# Editing a minibinder against a PIN domain protein

Target, a PIN domain-containing protein from Nitrososphaerota, or possibly one domain of it: MQVLCDTSFLMVLVEKPIKYIDRVEHEFGRLDFIVPEIVVDELRRLAEKAGPKRAMMAKTAIEVVGAKFKQVQVPEAAHVDDAIVEYATENKCAVATIDTNLRRRLIANQVLVLTLSRDRLVVANPNLG

Starting binder, 64 residues: SRKARNAFVLRQASAVIARLREKGKLTDQVERIILRHRERAKAYGFDDRETRLFFGRFLQIFLQ

Structure prediction before any mutation:
């Protein structure tokens, strides 16, 4: 199952270990995390403009994405969140995010959402349909 | 102390590199990423908890 990552999720992904990935994979199949190119662009802006710790974590996230994650092109949109919703809807892929506004939009568009409860990976809408 | 924190950062980064090499998962690119972040963690002044979590995450990501 492809899982599109937003900026919020990637920042946590590189900061600390995430628990229960195996449990989610047992129920939903292997998780193939993919990264939109526009999210990488947002990480570059954070690396330049954020406070010292966030900028360091953004630089690390960019390097980890380049080494380990497949990057995908998403539709052009005025806002990153719009592009994520459109791509996930058209491609039937899940989205990983900790942003509550994006999560709400994705659920409304019947997109499977993975999020974090503390350091635990959880599915926000497990009975999609 | 700062010296103790930096020593722990060096040990954690070295342990991650050694474990990835042992499992055949260490590339030149991955090694350079870990070494650059070792220097960033030292410069920022990571405490032992931050160091353990961060380098543990590298191991989780790159062993898969």
């Amino acid at each position: 199952m492809q899982v599109l990552c937003d900026t919020s999720f990637l920042m946590v992904l590189v900061e600390k270990p995430i628990k229960y990935i195996d449990r989610v994979e047992h129920e939903f199949g292997r998780l193939d995390f993919i990264v939109p190119e526009i999210v990488v662009d947002e990480l570059r802006r954070l690396a330049e403009k954020a406070g010292p710790k966030r900028a360091m974590m953004a630089k690390t996230a960019i390097e980890v994405v380049g080494a380990k994650f497949k990057q995908v092109q998403v539709p052009e949109a005025a806002h990153v969140d719009d592009a994520i919703v459109e791509y996930a809807t058209e491609n039937k892929c899940a989205v990983a995010t900790i942003d509550t506004n994006l999560r709400r939009r994705l659920i409304a568009n019947q997109v499977l959402v993975l999020t974090l409860s503390r350091d635990r990976l959880v599915v926000a809408n497990p009975n999609l349909g | 102390s700062r010296k103790a924190r930096n020593a722990f950062v060096l040990r954690q980064a070295s342990a991650v590199i050694a474990r990835l090499r042992e499992k055949g998962k260490l590339t030149d690119q991955v090694e350079r990423i870990i070494l650059r972040h070792r220097e960033r963690a030292k410069a920022y002044g990571f405490d032992d908890r931050e160091t353990r979590l961060f380098f543990g995450r590298f191991l989780q990501i790159f062993l898969q």

The site on the target has two parts. One runs from L13 to I18, where a helix gives way to a loop. The other is a helical stretch from P52 to K68, with nonpolar M56, M57 and V64 among charged K53, E63 and K68. The binder covers them with its second and third helices and the loop between.

All structures and binding effects here are computed predictions, and none comes from an experiment. Each mutant is made from and compared with the reference, the best design so far. Below, residues belong to the binder unless they are marked as the target's.

## Y44→V + F46→Q

True or false: the Y44→V + F46→Q mutant is predicted to bind less tightly than the reference. True, it is.

Y44, in helix 2, rests against target P52, K53 and M56, and F46, in the following loop, also touches target M56. The mutant cannot be placed reliably on the target. Removing both rings may leave this patch poorly covered, though neither edit can be blamed alone. The starting design remains the reference.

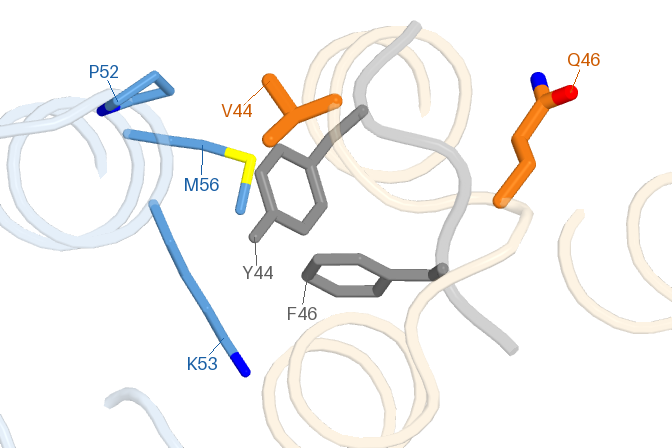
Y44→V + F46→Q laid onto the reference pose, with old side chains in gray, new ones in orange, and target P52, K53 and M56 in blue. Here and below, any dashes link polar atoms that lie close in one sampled model; some don't hold up in repeat predictions, and the text doesn't count them.

## R36→N + Y44→V

Does predicted binding get worse or better with R36→N + Y44→V? Better, most likely.

In helix 2, R36 forms a salt bridge with target E63, and N36 replaces it with a hydrogen bond. V44 still reaches target P52, K53 and M56, while F46 gains contact with target K53. A small nonpolar side chain seems sufficient at 44, which casts suspicion on F46→Q in the previous mutant. The credit here cannot be divided, and both edits enter the reference.

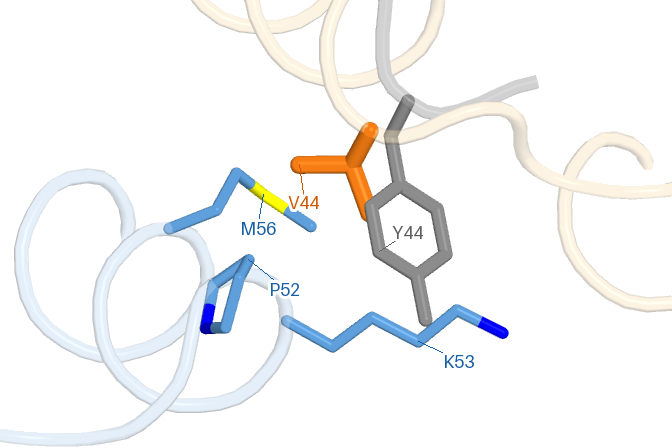
Y44→V beside target P52, K53 and M56.

## Q60→Y + Q64→E

Does Q60→Y + Q64→E bring a gain in affinity? No, it reduces predicted affinity.

Q60, in helix 3, lies against target P17 and hydrogen-bonds to the backbone of target I18. Tyrosine keeps the packing but loses the bond, a plausible cause of the decline. The terminal residue 64 only grazes target K68 in either form, and F54 loses contact with target E15. Neither edit is kept.

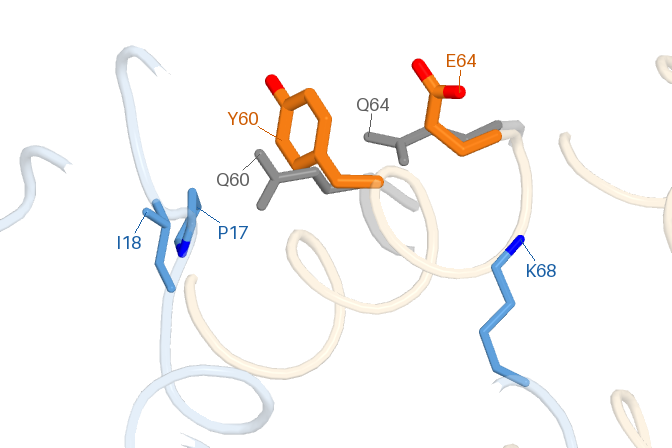
Q60→Y + Q64→E with target P17, I18 and K68.

## R57→F + F62→D

True or false: R57→F + F62→D weakens modelled binding. True, and by a wide margin.

Both positions are in helix 3. R57 hydrogen-bonds to the backbone of target L13 and lies along target L13, V14, K16 and P17, while F62 leans on target K68. No dependable pose emerges for the mutant. A rigid ring may fit poorly at 57, or aspartate may lack the nonpolar surface useful at 62. The reference stands.

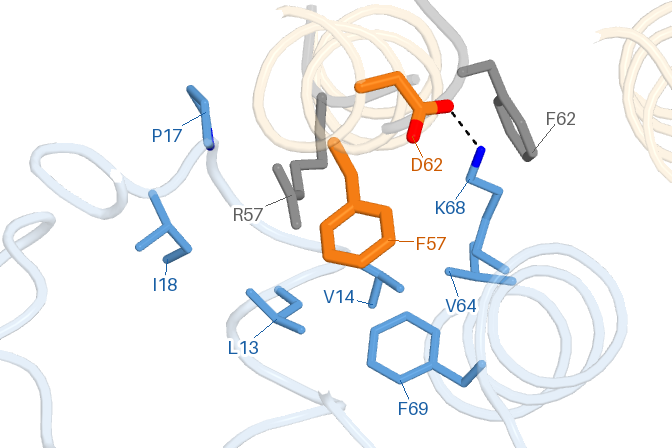
R57→F + F62→D with target L13, V14, P17, V64 and K68.

## R40→D + F62→Y

Is binding expected to get worse or better with R40→D + F62→Y? Much worse, most likely.

R40, in helix 2, stretches across target M56 and K59 and forms a salt bridge with target E63. Aspartate is much shorter and would bring a negative charge toward that glutamate. This seems more disruptive than adding a hydroxyl to F62 beside target K68, but the mutant's placement is uncertain and the edits come together. Both are dropped.

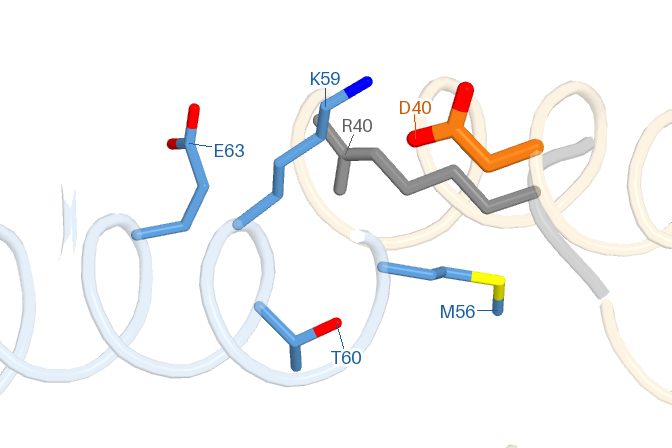
R40→D with target M56, K59, T60 and E63.

## F46→L + E50→K

Is F46→L + E50→K a gain-of-affinity pair? No, computed affinity falls.

F46 touches target K53 and M56, whereas L46 finds no lasting partner. E50, in helix 3, forms a salt bridge with target K53, which K50 merely brushes, perhaps because like charges repel. Farther along the helix, R57 lets go of target L13 and V14 as F58 and I61 pick up target V14. The reference is unchanged.

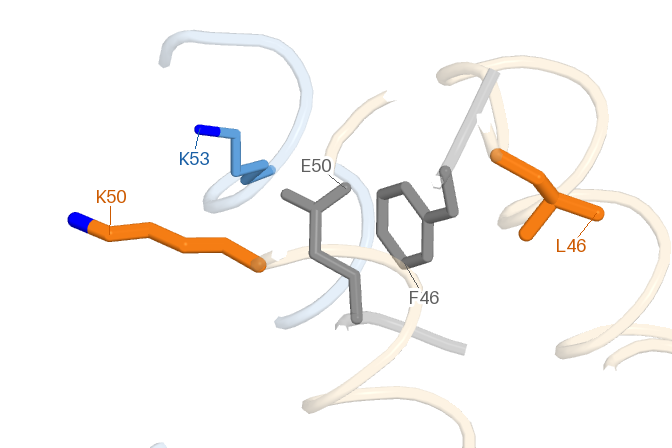
F46→L + E50→K near target K53, with the reference binder laid onto the mutant's pose.

## Q29→S

True or false: the Q29→S mutant is expected to hold the target less tightly than the reference. True, its predicted hold is weaker.

Q29, in helix 2, sits against target A67. Serine makes no consistent contact, and the hydrogen bond from N36 to target E63 also disappears. Serine is probably too short to steady this part of the helix, and Q29 stays.

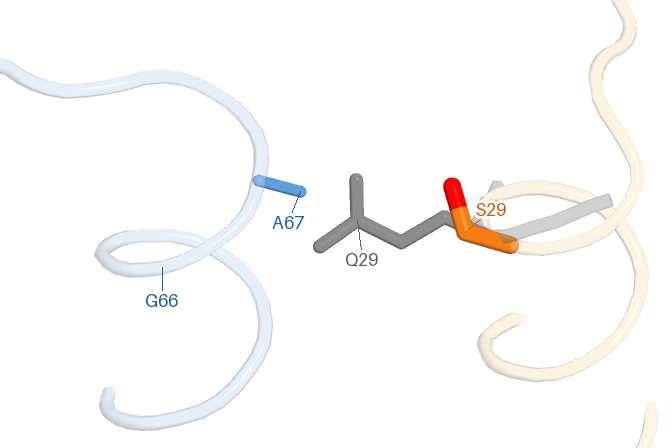
Q29→S beside target G66 and A67.

## I33→R + R40→S

Can you tell whether predicted binding gets worse or better with I33→R + R40→S? Far worse, most likely.

I33 and R40 both meet target E63 from helix 2, one by packing and the other by a salt bridge. The mutant has no trustworthy pose. Serine cannot supply the charge or reach of R40, and an arginine at 33 apparently does not compensate, or does harm of its own. Neither edit is carried forward.

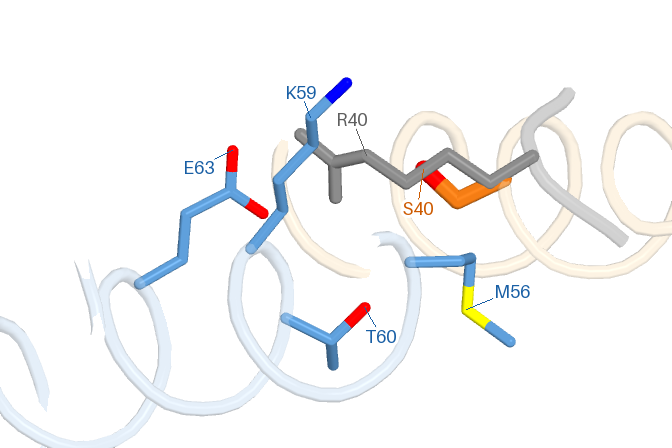
R40→S laid onto the reference pose, with target M56, K59, T60 and E63.

## R57→A

Is R57→A a gain-of-affinity edit? Yes, predicted affinity improves greatly.

Alanine gives up the arginine's packing and backbone hydrogen bond with target L13, yet still touches target V14, K16 and P17. I61 now reaches target L13 and V14, F58 shifts from target T60 to target V64, and F54 stops packing against target E15.

A small side chain, and one that favors helices, may let helix 3 settle better against this nonpolar surface. A hydrogen bond can be worth less than the room its side chain occupies. R57→A joins the reference.

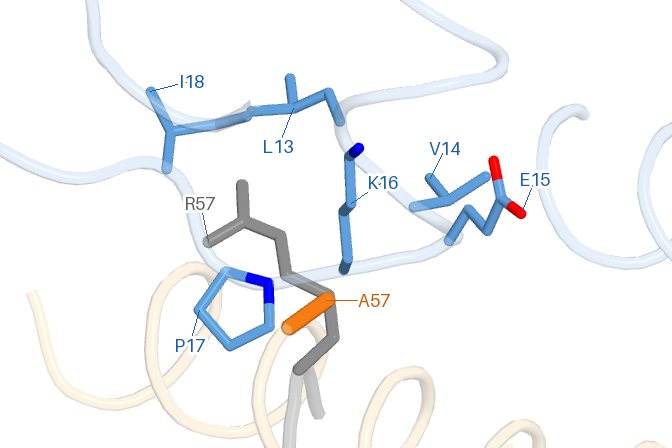
R57→A against target residues L13 through I18.

## F54→S

True or false: F54→S loosens predicted binding. True, and severely.

F54, in helix 3, contacts target V14, M57 and T60, and its backbone hydrogen-bonds to that of target E15. S54 only skims target E15 and M57. V44 also loses target K53 and M56, and F46 loses target K53, although D48 gains a salt bridge to that lysine. In this setting, removing the ring seems to unsettle the neighboring packing. The edit is not kept.

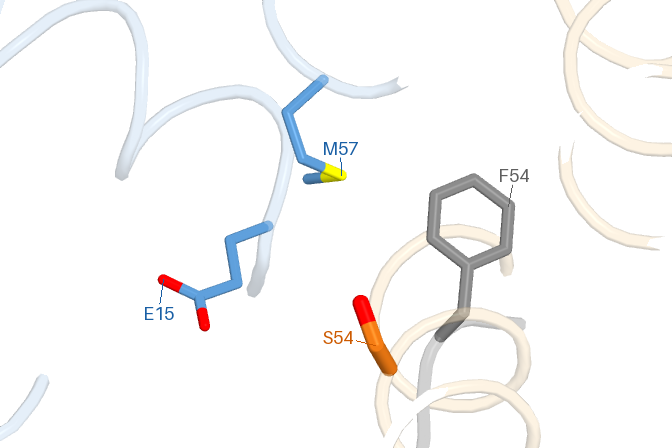
F54→S near target E15 and M57, with the reference binder laid onto the mutant's pose.

## Q60→Y

Does modelled binding get worse or better with Q60→Y alone? Worse, most likely.

Tyrosine again stays on target P17, but loses both the packing and the backbone hydrogen bond that glutamine makes with target I18. I61 also parts from target F69. With the edit isolated, the likely explanation is that glutamine's flexible amide suits the exposed loop backbone better than a bulky ring does. Q60 stays.

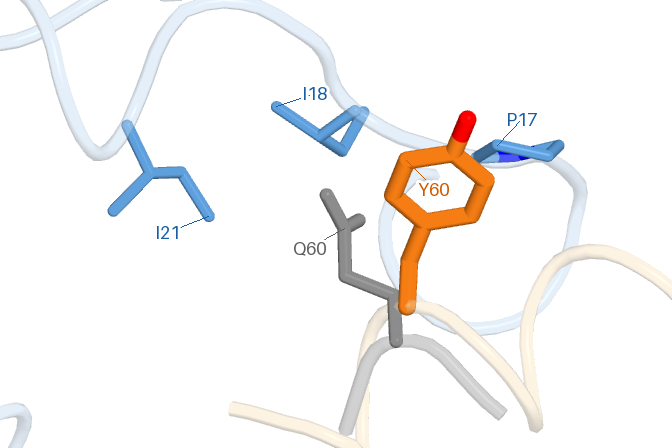
Q60→Y with target P17, I18 and I21.

## Q29→E + F46→L

Does Q29→E + F46→L raise affinity? No, predicted affinity is about the same.

E29 touches target A67 as glutamine does, consistent with reach mattering more than charge there. L46 holds target K53 and M56 but not target M57. Nearby, F54 trades target T60 for target E15 and M56. Both edits appear tolerated, although opposing effects could cancel, and the reference stays as it is.

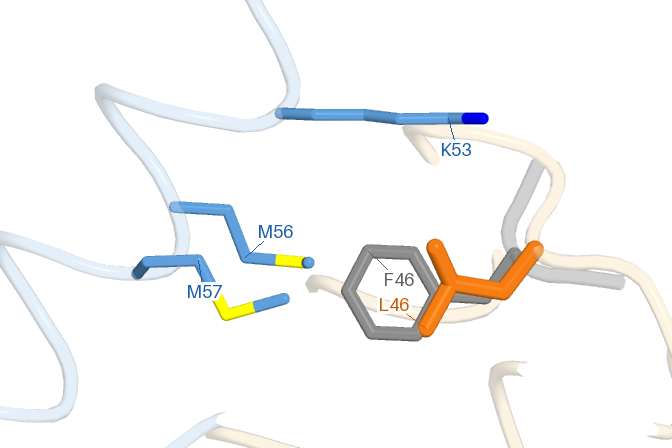
F46→L with target K53, M56 and M57.

## E50→L

True or false: the E50→L mutant is computed to bind less tightly than the reference. True, far less tightly.

E50 both packs against target K53 and pairs with its charge. Leucine is similar in size but cannot form a salt bridge, and the mutant finds no convincing position on the target. Together with the earlier mutant carrying E50→K, this suggests that the negative charge matters. E50 is retained.

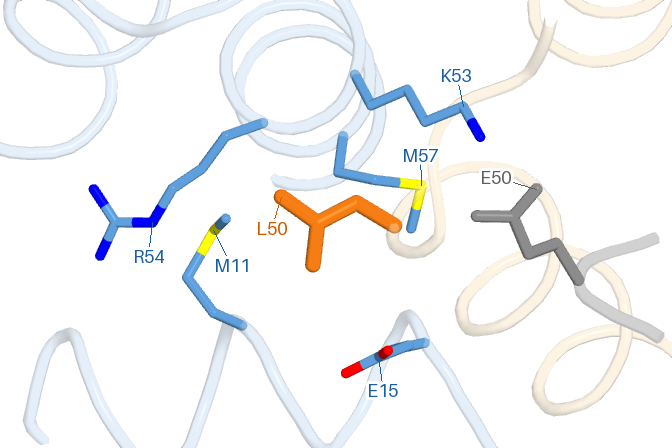
E50→L laid onto the reference pose, with target M11, E15, K53, R54 and M57.

## F54→S + F58→L

Can you tell whether predicted binding gets worse or better with F54→S + F58→L? Better, most likely.

S54 loses the ring's packing but this time keeps the backbone hydrogen bond to target E15. One helical turn away, F58 rests on target V64, whereas L58 only brushes target T60 and V64. H37 gains target M57, while I61 loses target V14 and F69.

Because F54→S alone fares so poorly against the same reference, F58→L accounts for the reversal, though its effect without S54 is unknown. Shrinking both side chains may let the helices seat differently, but the contacts do not fully explain the gain. Both edits enter the reference.

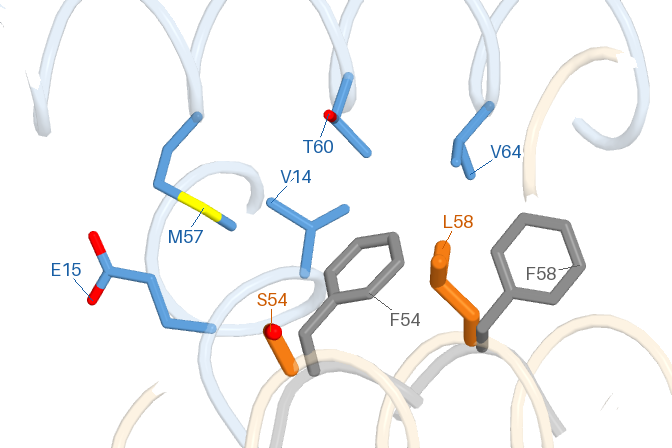
F54→S + F58→L with target V14, E15, M57, T60 and V64.

## R40→M

Is R40→M a gain-of-affinity edit? No, it sharply reduces predicted affinity.

Methionine is long and flexible, so it could in principle cover target M56 and K59 as arginine does, but it has no charge to offer target E63. The mutant cannot be positioned with confidence. This single edit supports what the pairs containing R40→D and R40→S suggest: the salt bridge is probably central to the interface. R40 stays.

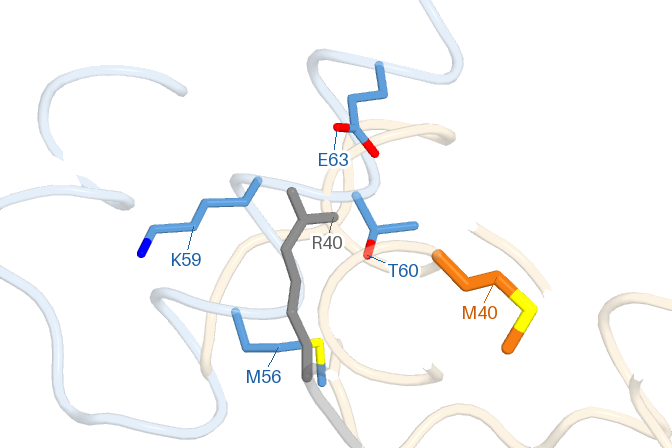
R40→M laid onto the reference pose, with target M56, K59, T60 and E63.

## S54→E + I61→A

True or false: S54→E + I61→A is expected to weaken binding. True, by a large amount.

In the reference, S54 bonds backbone to backbone with target E15, and I61 nestles among target L13, V64 and K68. The mutant yields no reliable complex. Glutamate may be repelled by target E15, and alanine may leave a nonpolar gap at 61. Either could explain the result, and both are discarded.

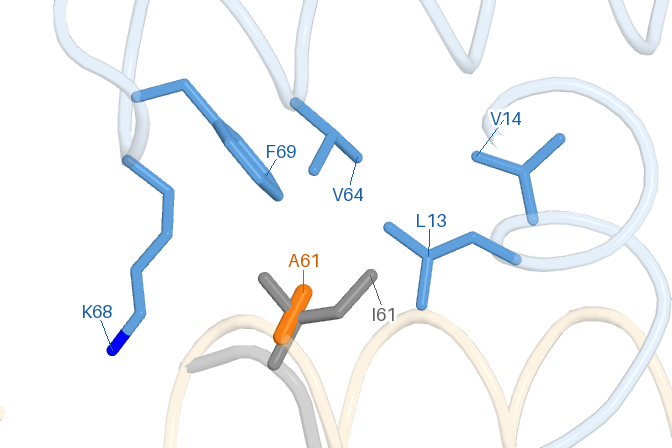
I61→A with target L13, V14, V64, K68 and F69.

## Q29→M + S54→E

Does computed binding get worse or better with Q29→M + S54→E? Much worse, most likely.

Q29 meets target A67 and S54 meets target E15, but the mutant's pose is too uncertain to show what replaces those contacts. Methionine should have enough reach at 29, so suspicion falls on S54→E, which the previous mutant shares. That remains an inference, since the edit is not tested alone. The reference holds.

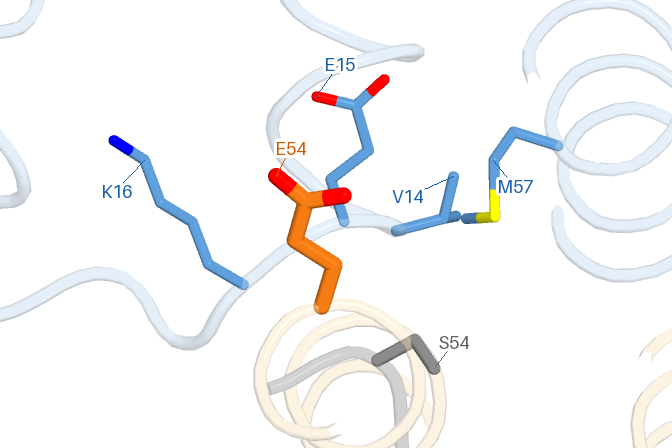
S54→E laid onto the reference pose, with target V14, E15, K16 and M57.

## F46→L + S54→K

Does F46→L + S54→K improve affinity? No, modelled affinity drops steeply.

K54 keeps the backbone hydrogen bond and packs against target E15, but forms no salt bridge. L46 loses the hold that F46 has on target K53 and M57. H37 switches its hydrogen bond from target T60 to target E63, N36 loses its own to target E63, and E50 comes near the like charge of target E15.

Since F46→L appears tolerated earlier, the long lysine may be displacing the binder, although that earlier mutant still has F54 and F58. Neither edit is kept.

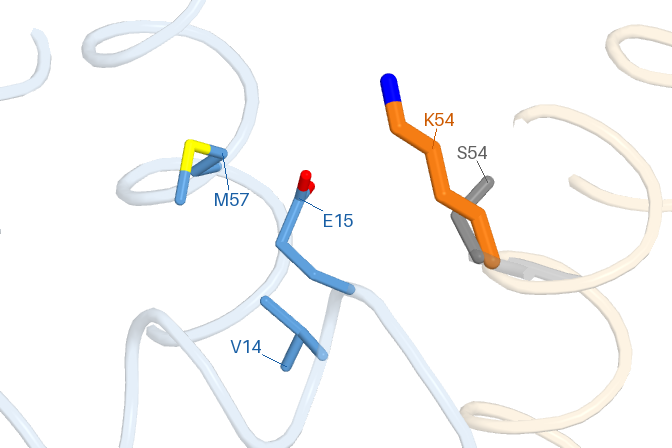
S54→K with target V14, E15 and M57.

## F46→K

True or false: the F46→K mutant is predicted to bind less tightly than the reference. False; predicted binding is roughly equal.

F46 touches target K53 and M57, whereas K46 lies against target M56, presumably using the hydrocarbon part of its side chain. E50 stops packing against target K53 but keeps its salt bridge, and S54 gains packing with target E15. A ring seems dispensable at this loop position, but lysine offers no clear advantage and F46 stays.

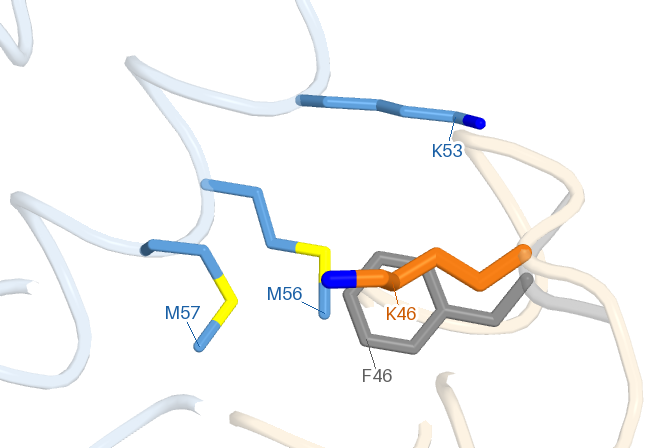
F46→K with target K53, M56 and M57.

## The best design and what the target wants

The best design carries R36→N + Y44→V + F54→S + R57→A + F58→L. It is predicted to bind far better than the start, and its interface is modelled with confidence.

Its sequence: SRKARNAFVLRQASAVIARLREKGKLTDQVERIILNHRERAKAVGFDDRETRLSFGALLQIFLQ

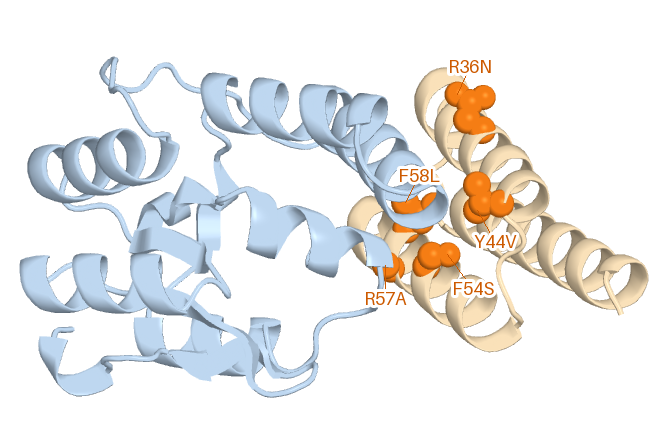
The whole final complex, with the target in pale blue, the binder in pale orange, and side chains that differ from the start as orange spheres.

The predictions favor a binder anchored by complementary charges, with arginine at 40 for target E63 and glutamate at 50 for target K53. They also favor glutamine at 60 for the backbone of target I18, and enough length at 29 to reach target A67. H37 hydrogen-bonds to target T60, and I61 and F62 cover target V64 and K68, though no single edit establishes their worth.

Facing target V14 and its neighbors, the predictions favor small side chains: alanine at 57, and serine at 54 provided leucine accompanies it at 58. Asparagine at 36 and valine at 44 do well together, and position 46 accepts some variety.

They disfavor nonpolar replacements for the charged anchors, tyrosine at 60, serine at 29, and serine at 54 while F58 remains. Long, charged side chains at 54 also look best avoided, although that evidence comes only from paired edits.